Student: The target is the Mut7-C RNAse domain-containing protein from Archaea.

Target sequence: MKLLCDHMLGSLARWLRFMGYDTAYPPPGPDRELVDCARREGRILLTRDKELAARVSGSVQVRSDDLEEQIREVAAVLRLRLVDPLSRCSLCNEILSPVPADDVKSFVPEGVRSRHHEFWRCPSCRRVYWQGSHWDKMVERLNHLDLPRTH

Starting minibinder: NDNYPGMILIVKLPDDEGVTEEHVEEVIDKLKEKFKGEGVEVEAKIFFDEDGNLNSSLFFSEDDFEDFDDMLDFLEKLYKKFLEELEKVLNQ

Modelled complex:
Amino acid sequence: MKLLCDHMLGSLARWLRFMGYDTAYPPPGPDRELVDCARREGRILLTRDKELAARVSGSVQVRSDDLEEQIREVAAVLRLRLVDPLSRCSLCNEILSPVPADDVKSFVPEGVRSRHHEFWRCPSCRRVYWQGSHWDKMVERLNHLDLPRTH
Amino acid sequence: NDNYPGMILIVKLPDDEGVTEEHVEEVIDKLKEKFKGEGVEVEAKIFFDEDGNLNSSLFFSEDDFEDFDDMLDFLEKLYKKFLEELEKVLNQ
């Protein structure tokens, strides 16, 4: 399943990527370009625009302006779950690659390396991620939304 | 303070524009000064990768941000500002 968020849904796109979903978030532009991208790439359009949602078959109107309710709403309609929170870069939508532990000691702080042994890197933006305190907070917020579990 | 947000920025410097460690150190000093004035302590390391290319890692404390989106916004701002300052340093 591939998703496309309109320009009003930037935070939602980042969280859907964190949940493991391929989610495009293009810059603002004409609605025609957005619809063409969705069709060309086989993406489900997510939009707050009622008229746009009505014109595009299979799209989802996102009614809430609250992020957690947006996630709950979209997940209910599309049956989304927390798949793999370190599979995709929340900023770039690229698939993350594991980084060997020996490769991280030159650029990751010692305090982090002493506590964490698994790291992931975005091949596009080169950002490096690990399961830190923010990861725990995000997983906990998603768990409180009663999303389907992987098991 | 060990409270890192579980994310860092890696910037790979171009190898065909004459970027030196001194250039990168100057950029990092400018970034640290700018964001300290905004209440964010930026830390950095300079390193060479396996191909011999110059890189910088940049990181900050989670304590300076309220949530995940604010931290991601800062990462994007930090990268953009790094590139801006690098351009200025190289054009001096």

Tutor: All structures and binding effects here come from computer predictions rather than measurements.

Student: The binder's strand residue I8 rests against target F107, V128 and W130 and pairs its backbone with V128. Hypothetically, would I8->Y make binding worse or better?

Tutor: Worse, in the prediction. Y8 keeps the backbone pairing and target W130 but loses its packing against F107 and V128. The larger, more polar ring probably fits this hydrophobic patch poorly.

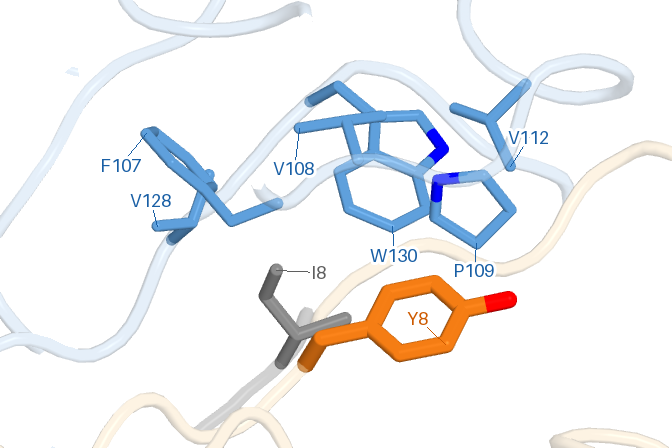
I8->Y near target F107, V128 and W130, with the old side chain gray, the new one orange and target residues blue. Only one of the repeated predictions is pictured each time, with dashes for its possible hydrogen bonds; the text follows the consensus of the predictions, so the two can differ.

Student: Binder I10 touches target F107, R126 and V128, and helix residue E76 forms a salt bridge with target R14. How does I8->V/I10->F/E76->Q affect how favorable binding is?

Tutor: Predicted favorability goes down. V8 trades target F107 and V128 for V108, F10 keeps the same partners, and Q76 replaces the salt bridge with a hydrogen bond. Altered packing or lost charge pairing could each contribute.

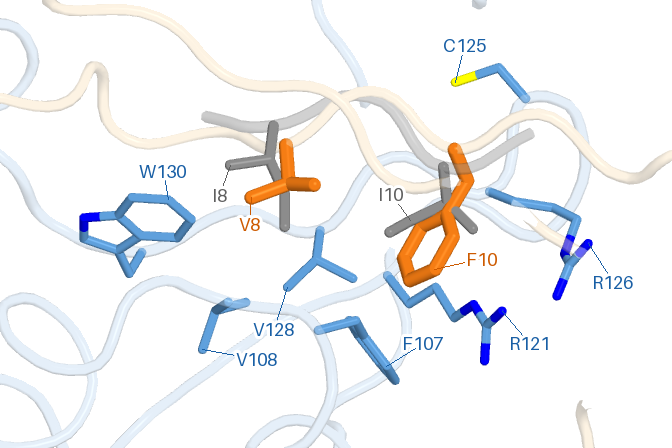
I8->V/I10->F near target F107, V108, R126, V128 and W130.

Student: Binder G6 hydrogen-bonds to the target's W130 backbone, E50 sits near the like-charged target D103, and E76 pairs with R14. Is G6->K/E50->G/E76->A a worse binder than the best design so far?

Tutor: Yes, it is predicted to bind far worse. The model cannot place it reliably, so its contacts are unknown. Lysine might crowd the loop, and alanine cannot form a salt bridge, but neither can be singled out.

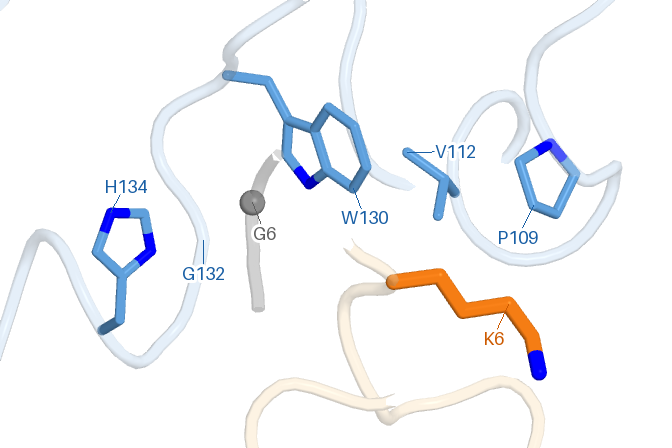
G6->K laid onto the earlier design's pose, near target W130, G132 and H134.

Student: Binder F47 lies against target S106 and F107. Would F47->L weaken binding or strengthen it?

Tutor: Neither, by the prediction, so F47 stays. L47 reaches the same residues, suggesting that a hydrophobic side chain serves here without an aromatic ring.

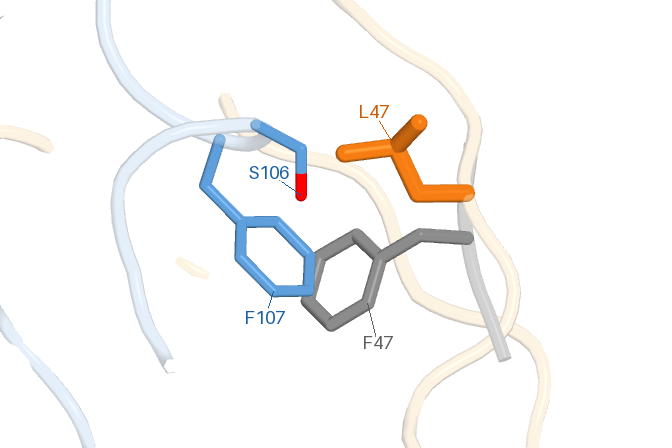
F47->L beside target S106 and F107.

Student: What does I10->M, at the binder residue touching target F107, R126 and V128, do to the favorability of binding?

Tutor: It is predicted to stay about level, and I10 stays. M10 retains target F107 and R126 but not V128, while binder I8 slips off F107 and V128. The strand seems to tolerate some repacking.

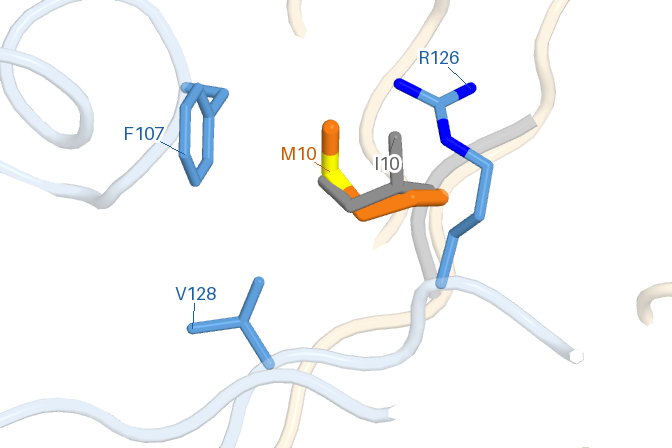
I10->M beside target F107, R126 and V128.

Student: Binder F59, on the third strand, touches target P109. Does F59->L bind worse than the best design so far?

Tutor: No, it is predicted to bind far better, and the edit is carried forward. L59 still touches P109, and binder S57 loses its hydrogen bond to the target's F107 backbone. The contacts don't explain the gain, though leucine may fit the space more easily.

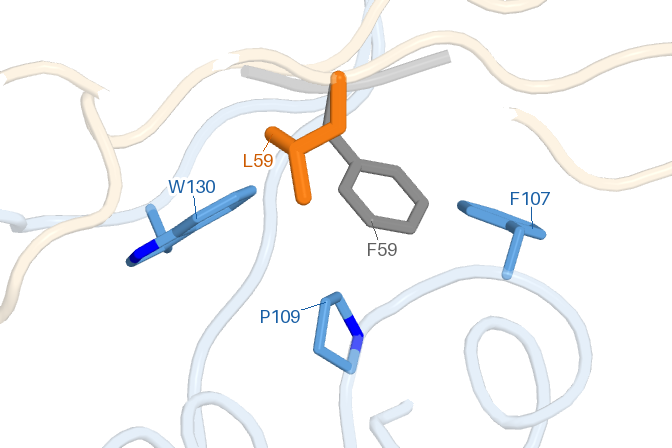
F59->L near target F107, P109 and W130.

Student: Binder K45 now only grazes target S106 and F107. Would K45->L hurt or help?

Tutor: It hurts greatly in the prediction. L45 packs against target F107 and P109, but binder Y4 leaves P109, and P5 and M7 lose touch with target H134. The new packing may displace the binder's N-terminal segment.

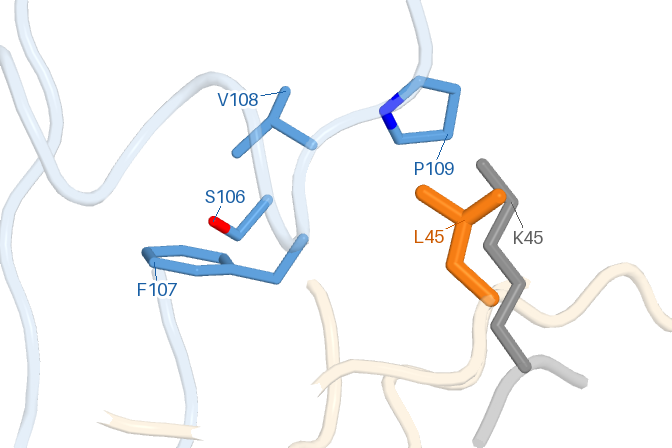
K45->L near target S106, F107, V108 and P109.

Student: Binder I8 still touches target F107, V128 and W130. How does I8->A affect favorability?

Tutor: Predicted favorability drops sharply. A8 keeps the backbone pairing and target W130, but its methyl group no longer packs against F107 or V128. In this setting it probably leaves a gap.

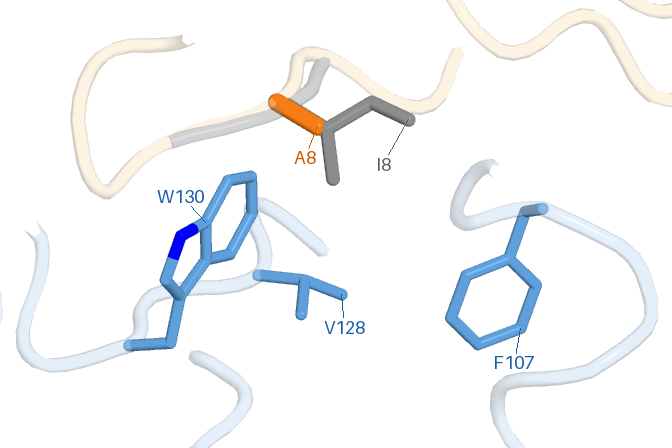
I8->A beside target F107, V128 and W130.

Student: The binder's loop residue E62 hydrogen-bonds to target S133. Is the design a worse binder after E62->L?

Tutor: Yes, far worse, as modelled. L62 leans on target H134 but cannot make that hydrogen bond, and binder P5 and M7 lose H134. This site seems to suit a hydrogen-bond acceptor.

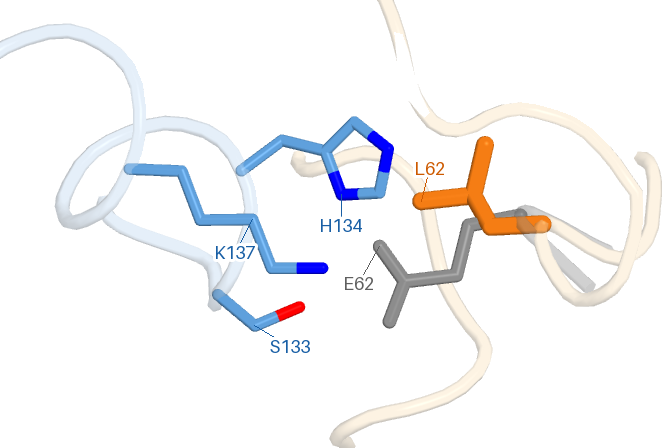
E62->L near target S133, H134 and K137.

Student: Binder L75, on the second helix, packs against target L91. Would L75->M make binding worse or better?

Tutor: Neither is predicted, so L75 stays. M75 only brushes target L91 and R127, which suggests that close packing here matters little.

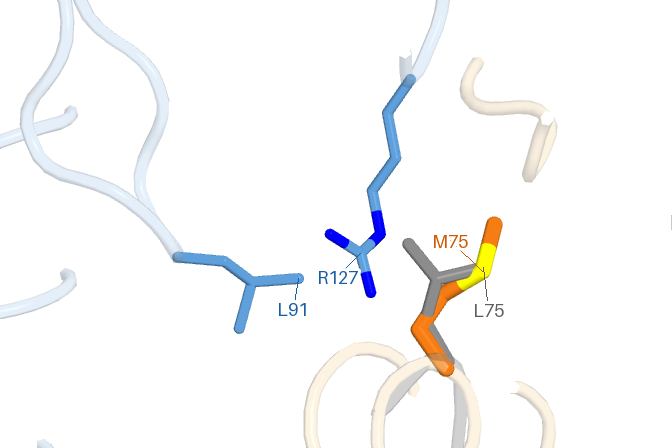
L75->M near target L91 and R127.

Student: The backbone of binder P5 hydrogen-bonds to target H134. What happens to favorability with P5->N?

Tutor: It falls steeply in the prediction. N5 loses that bond and hardly meets H134, and binder F68 loses H134 too, while E62 gains contact with it. Asparagine may favor a less suitable loop shape.

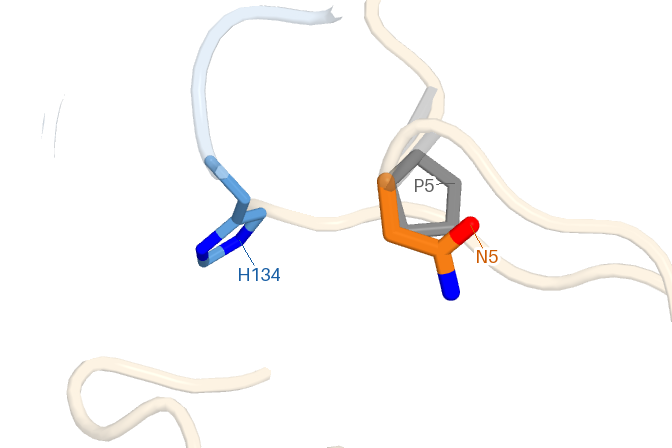
P5->N beside target H134.

Student: Binder Y4, in the same loop, lies against target P109 and V112. Does Y4->V bind worse than the best design so far?

Tutor: Yes, it is predicted to bind far worse. V4 touches target V112 and W130 but not P109. Aromatic rings stack well on proline, and valine is probably too short to cover this surface.

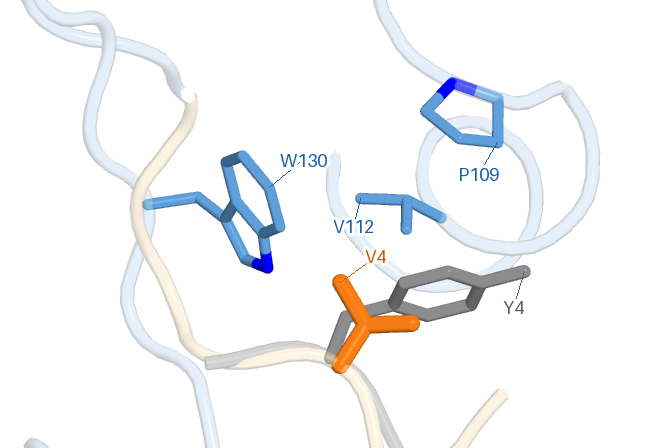
Y4->V near target P109, V112 and W130.

Student: Binder K12 sits against the like-charged target R126, E62 bonds to target S133, and D73 forms a salt bridge with target R14. Would K12->A/E62->K/D73->Y hurt or help?

Tutor: It hurts greatly, by the prediction. None of the new residues holds a lasting target contact. Losing acidic groups near target R14 and K137 may outweigh any relief of repulsion at R126, though the edits cannot be separated.

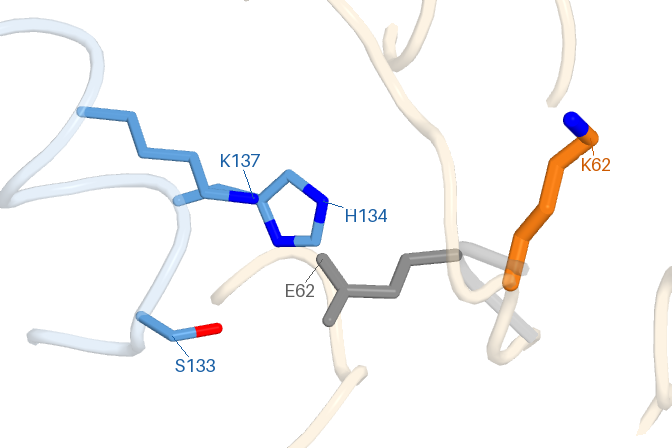
E62->K near target S133, H134 and K137.

Student: Binder G6 pairs with the target's W130 backbone, F47 touches S106 and F107, and L59 touches P109. How does G6->S/F47->Y/L59->M affect favorability?

Tutor: Predicted favorability goes far down. Those contacts all survive, S6 adds a hydrogen bond to the target's W135 backbone, and M59 adds target W130. But binder P5, M7 and F68 all lose target H134, so a shift there may be the cost, with no single edit clearly responsible.

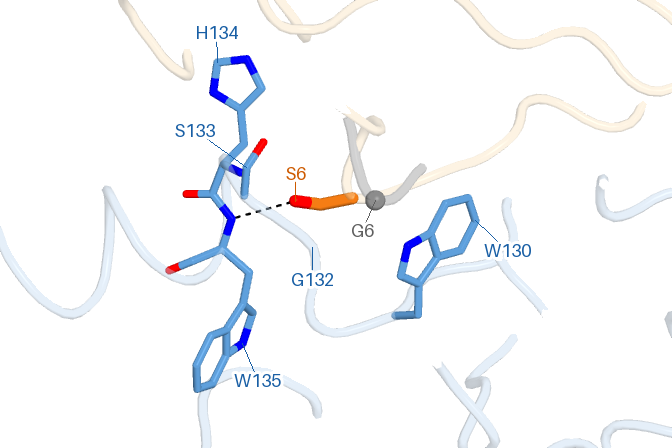
G6->S near target W130, G132, S133, H134 and W135.

Student: Binder P5 still has its backbone bond to target H134. Is the design a worse binder after P5->A?

Tutor: No, it is predicted to bind better, and A5 joins L59 in the best design so far. A5 only skims target W130 and H134, while binder G6 gains a backbone hydrogen bond to target W135. Both alanine and asparagine give up the H134 bond, so that loss alone cannot explain the asparagine result. A small side chain may let the loop settle better.

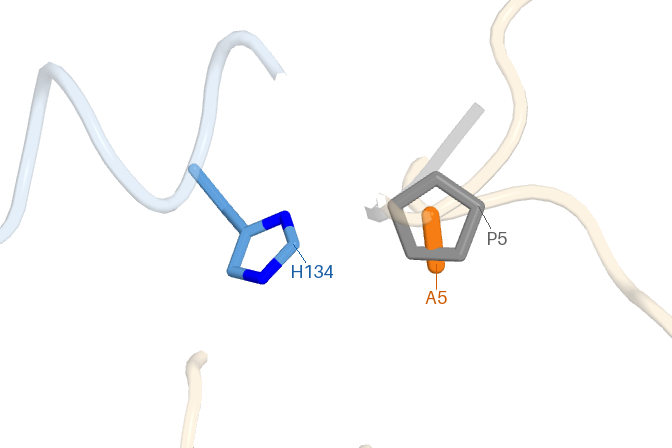
P5->A beside target H134.

Student: Binder I8 now touches target F107, V108 and W130, L9 lies against R127, and K45 grazes S106 and F107. Would I8->A/L9->Q/K45->L make binding worse or better?

Tutor: Better, in the prediction, and all three edits are kept. A8 retains target W130 and the V128 pairing. Q9 hydrogen-bonds to target R127 and the C125 backbone, and binder I10 gains backbone pairing with target R126. L45 covers target F107, V108 and P109.

I8->A and K45->L were each predicted to be far worse alone. Perhaps alanine makes room for leucine, which takes over the packing on F107. But Q9 is never tried alone and A5 is now present, so the credit remains uncertain.

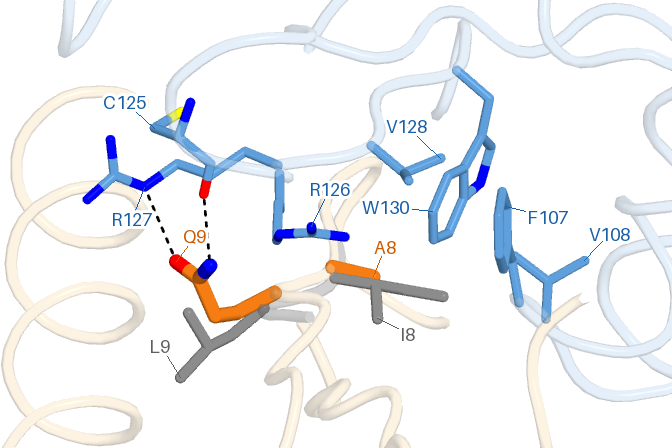
I8->A/L9->Q near target F107, V108, C125, R126, R127, V128 and W130.

Student: Which design is best overall?

Tutor: The one carrying P5->A/I8->A/L9->Q/K45->L/F59->L. It is predicted to bind far better than the start, with a confidently modelled interface.

Final sequence: NDNYAGMAQIVKLPDDEGVTEEHVEEVIDKLKEKFKGEGVEVEALIFFDEDGNLNSSLLFSEDDFEDFDDMLDFLEKLYKKFLEELEKVLNQ

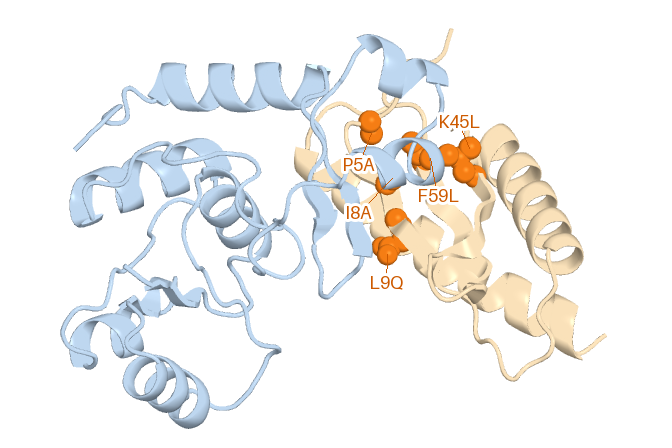
The final complex, with the target pale blue, the binder pale orange and the side chains that differ from the start as orange spheres.

Student: What does this target want from a binder?

Tutor: The predictions favor pairing the backbone of binder positions 6, 8 and 10 with target W130, V128 and R126. Beside that strand, they favor hydrophobic cover for target F107, P109 and V112: tyrosine over valine at binder position 4, isoleucine or methionine at 10, phenylalanine or leucine at 47, and leucine over phenylalanine at 59. Alanine at 8 and leucine at 45 are favored only as a set with glutamine at 9.

In the binder's loops, the predictions favor alanine at 5 and glutamate at 62, facing target S133. Glycine at 6 is the cautious choice, although it was only changed alongside other edits. On the helix, acidic D69, D73 and E76 surround target R14, while F68 and L72 cover target M138 and L91. These persist in the best design, but none was tested alone.

The predictions argue against tyrosine at binder position 8, asparagine at 5, leucine at 62, and shrinking position 8 or making 45 hydrophobic in isolation.